# Design review: a minibinder against UPF0386 protein HNE_3437

The target is UPF0386 protein HNE_3437 from Hyphomonas neptunium.

Target sequence: MDISRAEQRILHLLAQGGRIDLVRDEAGKLTDAHCYSRDGWRYTGLDMALFRKLKRRRTIASERGQPYRITRRGLQLVRSQPDNC

Starting design, a 68-residue minibinder: MTDEELKARLERLGAELARRAAEDEPYDSDQIRWARRAARQGPEGLREAKEWFRKNFPALFREFLPNL

Co-folded model of the target and the binder:
Amino acid sequence: MDISRAEQRILHLLAQGGRIDLVRDEAGKLTDAHCYSRDGWRYTGLDMALFRKLKRRRTIASERGQPYRITRRGLQLVRSQPDNC
Amino acid sequence: MTDEELKARLERLGAELARRAAEDEPYDSDQIRWARRAARQGPEGLREAKEWFRKNFPALFREFLPNL
């Protein structure tokens, strides 16, 4: 499975302990997704299109309604590619 | 409010959100699906789903569960 450089950077951050928080308006509609490193720094290279792609590839998942974390599939994919980030 | 009534109201709220999430872009269907399942899995799941809906959909929660 090939992933883009943008996907790879996100998955690499998540593999190091990062997360993706969903942002909702008062109606509960998703307006954004924020990627944070393990240390709490906001990575600004995530947008909603990329978030949906990562979900579709099953490389990230939410457990019990919590922020999104990398899955085993995502970890395997990151390990199979050179780290150019 | 009884647990049975809470479950019924959360089922209606969850169904409405699932309907909206079928359009995909504005709602996260994976988390909504989890919350709906949790609401069906006994008292602790029901409470967990209630708190999740309250935190993430406060306006709809107030509409569907006006006593909470």

Every structure and every verdict below was computed; no binding was measured, so "better" and "poorer" describe what a model expects.

## p.Phe57Ser

The first mutation replaced the binder's Phe57, in the loop after helix 3, with serine. In the starting design, this aromatic ring packed against the target's Gly28.

The change is predicted to destabilize the complex by a wide margin, so the starting design remained the running best. The model no longer settled on a trustworthy pose, leaving no new contacts to read. A likely reason is that serine is too small and polar to replace the ring's contact surface.

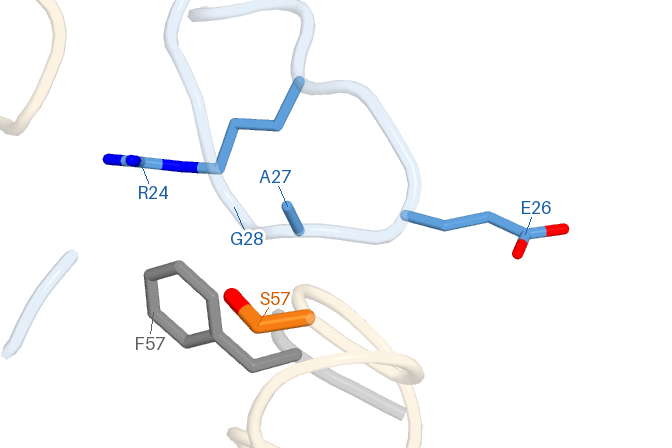
Close-up of p.Phe57Ser with the target's Arg24, Glu26, Ala27 and Gly28; the old side chain is gray, the new one orange and the target blue. Dashes in these pictures mark polar contacts in a single prediction; the text goes by what most predictions agree on, which may be fewer bonds.

## p.Gln31Met

The next round changed Gln31, on the binder's helix 2, to methionine. The glutamine hydrogen-bonded to the target's Arg24 and Ser62, and to the backbone of Gly65 and Gln66. It also packed on Ser62 and Gly65.

With methionine there, the design is a far poorer predicted binder, and it was not carried forward. Its docking was too uncertain to assign contacts. Methionine is of similar length but cannot hydrogen-bond as glutamine's amide does, which probably matters at such a polar spot.

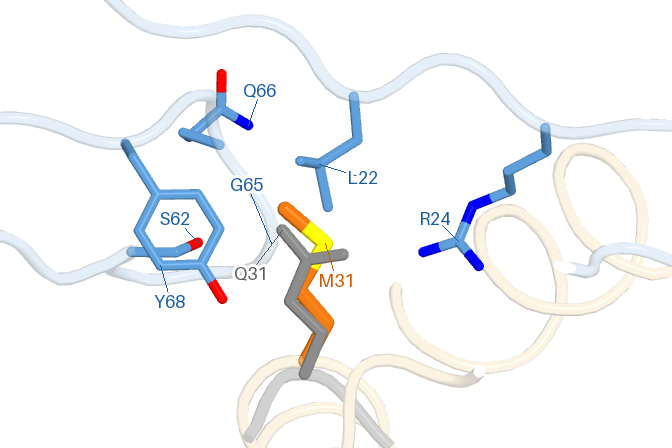
Close-up of p.Gln31Met with the target's Leu22, Arg24, Ser62, Gly65, Gln66 and Tyr68.

## p.Trp34Ile

Trp34 lies one helical turn along from Gln31, also on helix 2. It packed against the target's Arg64 and Gly65, and this mutation made it isoleucine.

Predicted binding is greatly reduced, and the running best stood. Again, the model offered no interface reliable enough to describe. Isoleucine is hydrophobic too, but it is smaller and lacks the flat aromatic surface, so it may cover Arg64 and Gly65 less well.

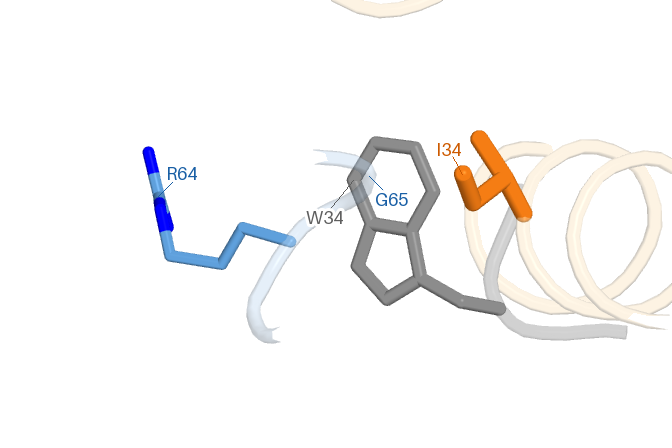
Close-up of p.Trp34Ile, laid onto the earlier design's pose, with the target's Arg64 and Gly65.

## p.Asp30Ser + p.Glu48Ile + p.Phe57His

This round altered three sites at once. Asp30, on helix 2, formed a salt bridge with the target's Lys55; Glu48, on helix 3, formed one with the target's Arg64; Phe57 packed on Gly28.

By the model, the triple mutant is much less likely to bind, and it was set aside. No dependable pose emerged. Two acidic side chains facing basic target residues were lost together, which plausibly hurt, but the round cannot divide the blame among the three mutations.

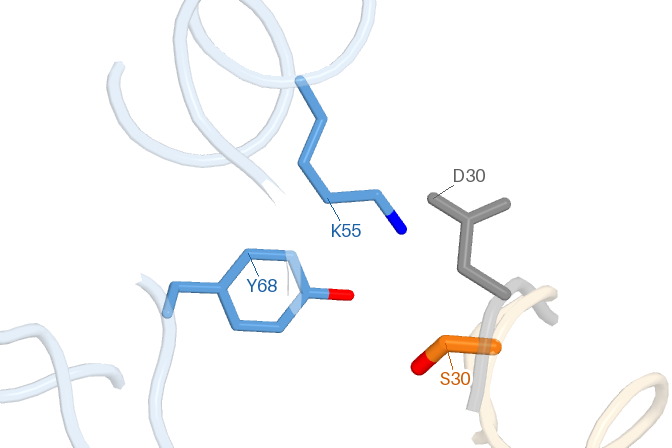
Close-up of p.Asp30Ser, laid onto the earlier design's pose, with the target's Lys55 and Tyr68.

## p.Glu25Gln + p.Asp28Gln + p.Leu60Gln

Three glutamines were introduced here. Glu25, in the loop between helices 1 and 2, only grazed the target's Arg52. Asp28, in the same loop, formed a salt bridge with Lys55, hydrogen-bonded to Tyr68, and packed on Leu22 and Tyr68. Leu60, on helix 4, made marginal contact with Ala27.

The combination is predicted to bind far more weakly, leaving the starting design in place. Its contacts could not be assigned with confidence. Glutamine keeps polarity but not negative charge, so losing the Asp28 salt bridge may have contributed; the separate effects remain unknown.

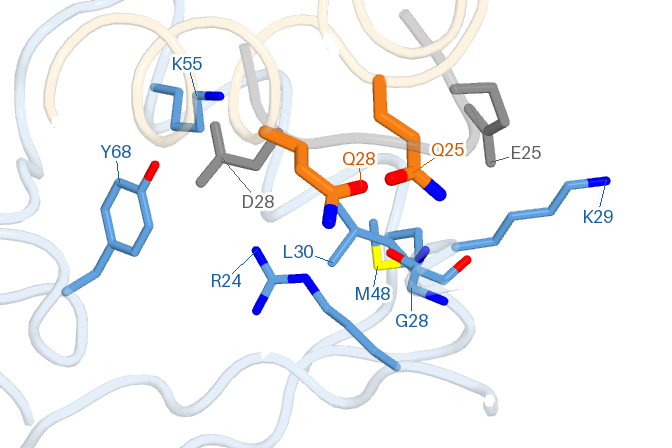
Close-up of p.Asp28Gln and p.Glu25Gln, laid onto the earlier design's pose, with the target's Arg24, Gly28, Lys29, Leu30, Met48, Lys55 and Tyr68.

## p.Glu25Asp + p.Gln31Phe + p.Ala59Ile

Glu25 was shortened to aspartate, Gln31 became phenylalanine, and Ala59, on helix 4, was enlarged to isoleucine. Glu25 and Ala59 had only slight contact with the target, at Arg52 and Glu26 respectively. Gln31 held the hydrogen bonds to Arg24, Ser62 and the Gly65–Gln66 backbone.

The triple mutant is a poorer predicted binder, though the drop was not among the most severe, and it was dropped. The interface was not resolved with confidence. Phenylalanine's side chain cannot hydrogen-bond as glutamine's does, a probable cost, but the other two mutations could share responsibility.

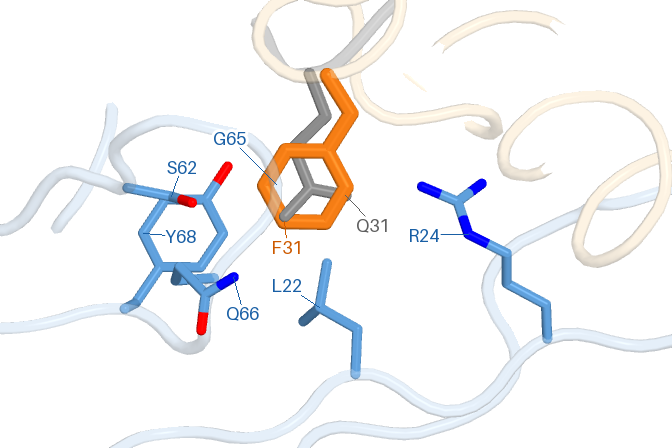
Close-up of p.Gln31Phe with the target's Leu22, Arg24, Ser62, Gly65, Gln66 and Tyr68.

## p.Tyr27Ser

Tyr27 sits in the binder's loop between helices 1 and 2, where its ring packed on the target's Gly28 and Lys29. The mutation exchanged it for serine.

This version is predicted to bind more tightly and became the running best. Ser27 made a backbone hydrogen bond to the target's Lys55, so that contact does not depend on serine's side chain. Nearby, Asp24 packed on Lys29, Glu25 packed on Leu30, and Asp28 formed a salt bridge with Arg24. Pro26 lost its packing on Lys29 and its backbone pairing with Leu30. The smaller side chain may have let the loop resettle, an inference that applies to this version of the loop.

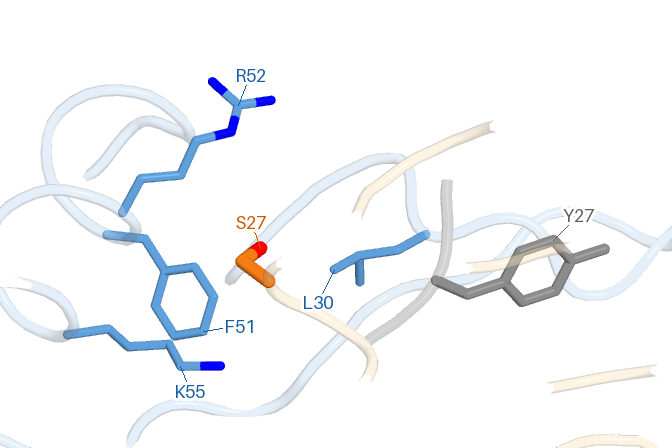
Close-up of p.Tyr27Ser, with the old binder laid onto the new pose and the target's Leu30, Phe51, Arg52 and Lys55.

## p.Pro26Asp

With Ser27 now in place, its neighbor Pro26 was changed to aspartate. In the running best, this proline had no steady contact with the target.

The mutation is predicted to destabilize the complex, so Pro26 was retained. Asp26 came only marginally near the target's Arg52. Asp28 regained its salt bridge with Lys55 and its hydrogen bond to Tyr68, but Glu25 lost its salt bridge with Arg52 and its packing on Leu30, and Ser27 lost its backbone bond to Lys55. Adding negative charge beside Glu25 may have disturbed an existing charge pair without securing a new one.

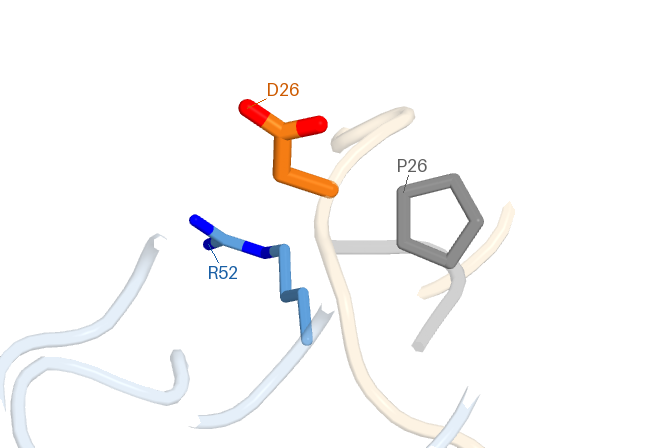
Close-up of p.Pro26Asp, with the old binder laid onto the new pose and the target's Arg52.

## p.Phe57Tyr

Phe57 came up again, this time alone and in the Ser27 background, where it packed on both Arg24 and Gly28 of the target. Tyrosine adds a hydroxyl group to the same ring.

The model judged this mutant much less likely to bind, and phenylalanine stayed. Yet Tyr57 kept both packing contacts and gained a hydrogen bond to Arg24, while the binder's Gln31 and Asn56 also hydrogen-bonded to that arginine. The listed contacts do not explain the loss.

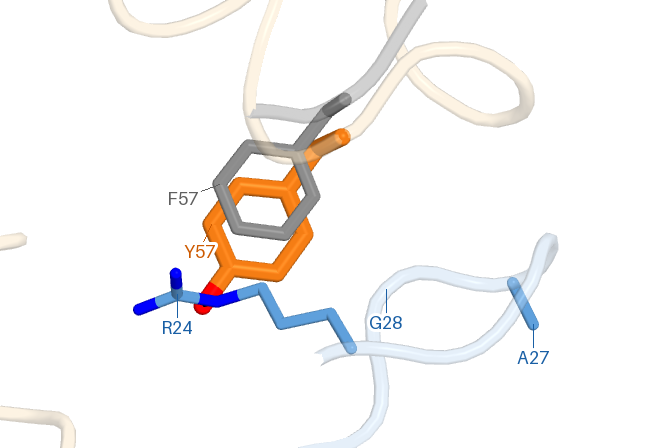
Close-up of p.Phe57Tyr with the target's Arg24, Ala27 and Gly28.

## p.Phe57Trp

The same phenylalanine, still packed on the target's Arg24 and Gly28, was next replaced by tryptophan, a larger aromatic residue.

Predicted binding is sharply reduced, and the running best did not change. Trp57 still packed on Gly28 but no longer on Arg24. Its greater bulk may suit this spot poorly, though the loss of one contact is thin evidence for so large an effect.

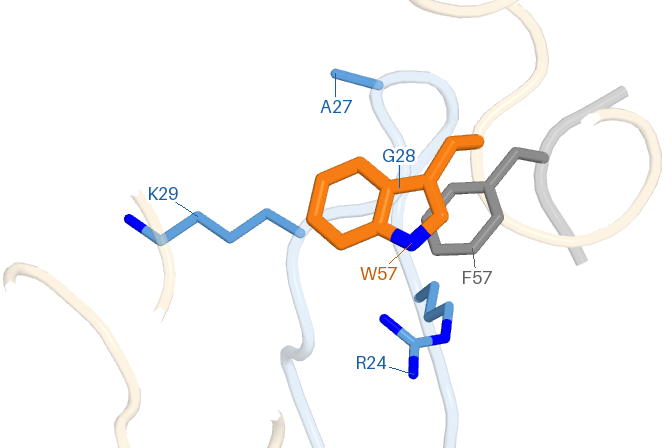
Close-up of p.Phe57Trp with the target's Arg24, Ala27, Gly28 and Lys29.

## p.Asp30Ile + p.Gln31Asn + p.Asn56Met

This round combined two changes on helix 2 with one near the end of helix 3. Asp30 formed a salt bridge with the target's Lys55 and both hydrogen-bonded to and packed on Tyr68. Gln31 hydrogen-bonded to Ser62 and the backbone of Gln66, and packed on Ser62 and Gly65. Asn56 had slight contact with Arg24.

Together they make a far poorer predicted binder, which was not kept. The pose was too doubtful for contacts to be read. Isoleucine cannot replace aspartate's charge, and asparagine is shorter than glutamine; either change could have hurt, as could the loss of Asn56.

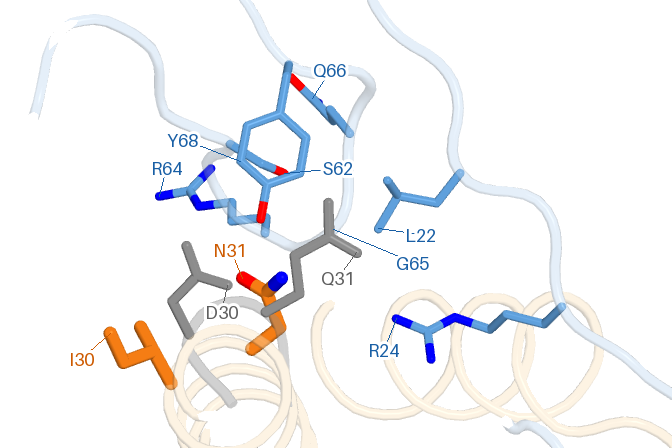
Close-up of p.Gln31Asn and p.Asp30Ile with the target's Leu22, Arg24, Ser62, Arg64, Gly65, Gln66 and Tyr68.

## p.Glu25Asp + p.Asp28Ala + p.Leu60Glu

In the running best, Glu25 formed a salt bridge with the target's Arg52 and packed on Leu30 and Met48. Asp28 formed a salt bridge with Arg24 and packed on Leu30, while Leu60 lightly touched Ala27. These became aspartate, alanine and glutamate, respectively.

The trio is predicted to destabilize the complex severely, so all three original residues stayed. The model did not commit to a clear binding arrangement. Alanine removes Asp28's charge, a plausible cause of harm, but no single mutation was isolated.

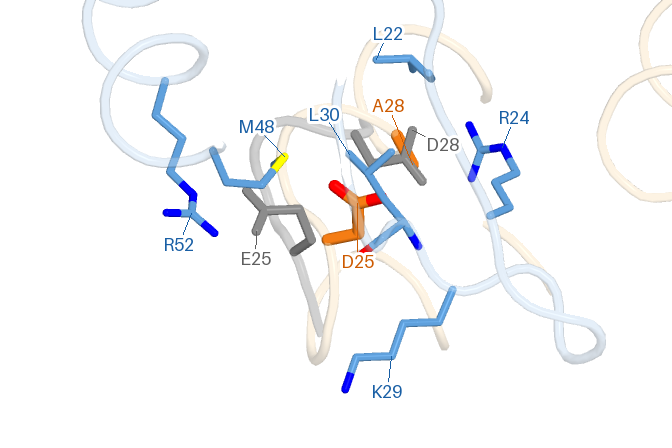
Close-up of p.Glu25Asp and p.Asp28Ala, laid onto the earlier design's pose, with the target's Leu22, Arg24, Lys29, Leu30, Met48 and Arg52.

## p.Pro26Asp + p.Ser27Tyr + p.Phe57Tyr

Here Pro26, without steady target contact, became aspartate. Ser27, whose backbone hydrogen-bonded to Lys55, went back to tyrosine. Phe57, packed on Arg24 and Gly28, also became tyrosine.

Predicted binding is improved, and the triple mutant became the running best. Asp26 formed a salt bridge with the target's Arg52, packed on Lys29, and made a backbone-to-backbone hydrogen bond with Leu30. Tyr27 packed on Lys29, and Tyr57 on Gly28. Asp24 formed a salt bridge with Lys29, while Asp28 switched from Arg24 to Lys55 and hydrogen-bonded to Tyr68. The added acid–base pairing may help. Since p.Pro26Asp and p.Phe57Tyr were each unfavorable alone beside Ser27, the gain appears to depend on the combination.

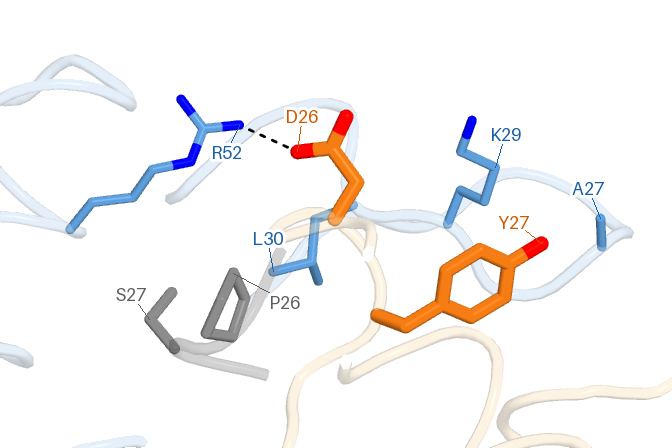
Close-up of p.Ser27Tyr and p.Pro26Asp, with the old binder laid onto the new pose and the target's Ala27, Lys29, Leu30 and Arg52.

## p.Trp52Phe

Trp52, on the binder's helix 3, packed on the target's Gly65, and its side chain hydrogen-bonded to that glycine's backbone. The mutation substituted phenylalanine.

The new version is a better predicted binder and was carried forward. Phe52 still packed on Gly65 but gave up the hydrogen bond. A smaller ring may fit better here, although the contacts themselves show a loss and no compensating gain.

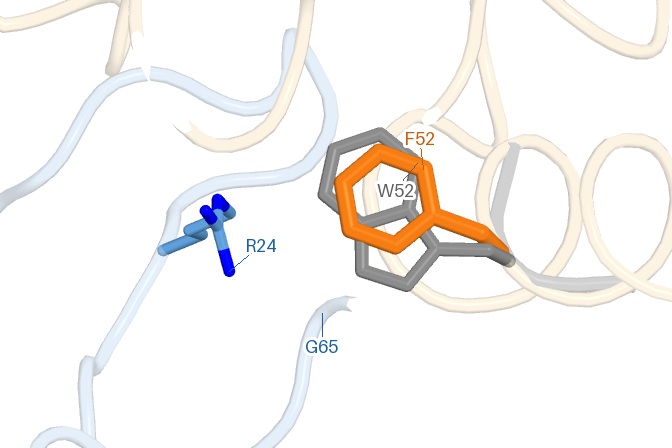
Close-up of p.Trp52Phe with the target's Arg24 and Gly65.

## p.Asp28Glu

Asp28, in the loop before helix 2, formed a salt bridge with the target's Lys55 and a hydrogen bond to Tyr68. Glutamate keeps the negative charge on a longer side chain.

This mutant is predicted to bind more weakly, and aspartate was retained. Glu28 preserved both polar contacts and added packing on Leu22, Leu30 and Tyr68. Its extra length may strain a close-fitting loop, but the contacts do not show such a cost.

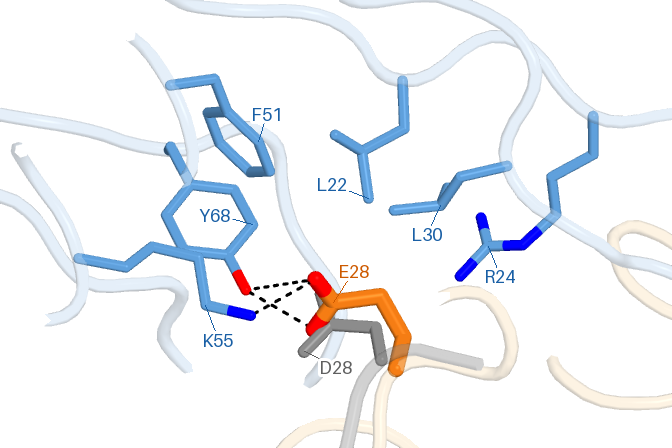
Close-up of p.Asp28Glu with the target's Leu22, Arg24, Leu30, Phe51, Lys55 and Tyr68.

## p.Arg9Gln

Arg9 lies on helix 1 and had no steady contact with the target. This mutation replaced its positive charge with glutamine's neutral amide.

Predicted binding is essentially unchanged, and the running best was kept. Gln9 also lacked steady contact, which fits the flat result. Elsewhere, the binder's Arg62 formed a salt bridge with the target's Glu26, without any clear benefit to the prediction.

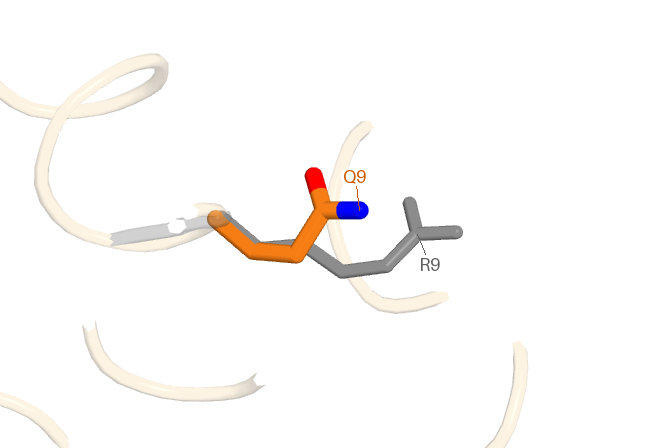
Close-up of p.Arg9Gln, with no target residue near enough to be drawn.

## p.Tyr27Pro

The last mutation returned to Tyr27, which packed on the target's Lys29, and replaced it with proline.

The change is predicted to destabilize the complex strongly, so tyrosine stayed. Pro27 packed on Leu30 instead. Glu25 lost its salt bridge with Arg52, and Asp26 lost its packing on Lys29 and its backbone pairing with Leu30, even as Tyr57 gained packing and a hydrogen bond with Arg24. Proline's rigid ring restricts the backbone and may have disturbed this loop.

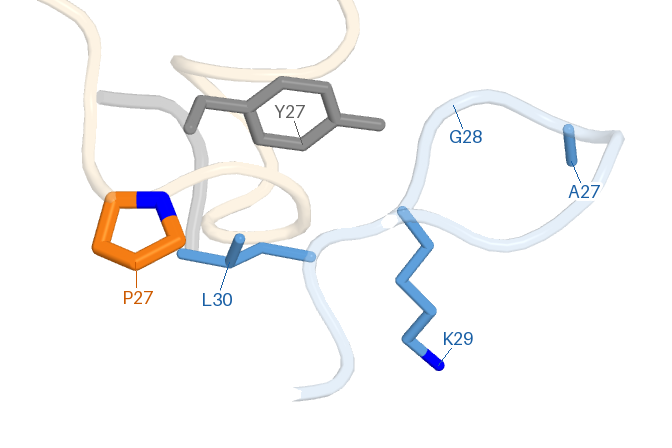
Close-up of p.Tyr27Pro with the target's Ala27, Gly28, Lys29 and Leu30.

## The design that stood at the end

The overall best was the version reached with p.Trp52Phe. Relative to the starting design, it carries p.Pro26Asp + p.Trp52Phe + p.Phe57Tyr, with the original Tyr27 restored. It is predicted to bind far more tightly than the start, in a confidently modelled pose.

Final design: MTDEELKARLERLGAELARRAAEDEDYDSDQIRWARRAARQGPEGLREAKEFFRKNYPALFREFLPNL

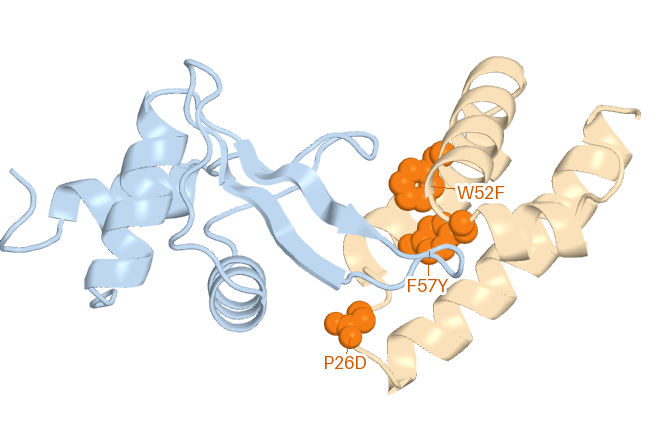
The whole final complex, with the target pale blue, the binder pale orange, and the side chains that differ from the start shown as orange spheres.

## What this target wants from a binder

The predictions favor an acidic loop before helix 2, facing the target's basic Lys29, Arg52, Lys55 and Arg56. In the final model, Asp24, Glu25, Asp26 and Asp28 all form salt bridges there. Position 28 has the clearest support: glutamate alone was poorer despite keeping the charge, so aspartate's shorter length seems to matter. Its neutral replacements also failed, but only in combinations. Asp26 helped alongside Tyr27 and Tyr57, not alone beside Ser27.

Position 27 depends on its surroundings. Serine improved the starting loop, tyrosine belonged to the later successful combination, and proline was strongly unfavorable in the final background.

On helix 2, position 31 calls for a side chain that can hydrogen-bond and is long enough to reach Ser62 and the neighboring strand. Methionine alone was much poorer, while phenylalanine and asparagine failed only in company. Position 34 favors tryptophan's broad surface against Arg64 and Gly65, at least over isoleucine. Acids at positions 30 and 48 suit nearby basic residues, but their replacements were never tested singly.

On helix 3, phenylalanine at position 52 is favored over tryptophan against Gly65. At position 57, an aromatic ring seems necessary but not sufficient: serine and tryptophan were much poorer, and tyrosine worked only within the combination that also changed positions 26 and 27. Future designs should therefore treat those three positions as a set.

The predictions advise against removing acids that face the basic patch, putting greasy side chains at position 31, or placing proline at position 27. They also caution against counting contacts as proof of improvement: p.Phe57Tyr alone gained contacts and fared much worse, while p.Trp52Phe lost one and fared better.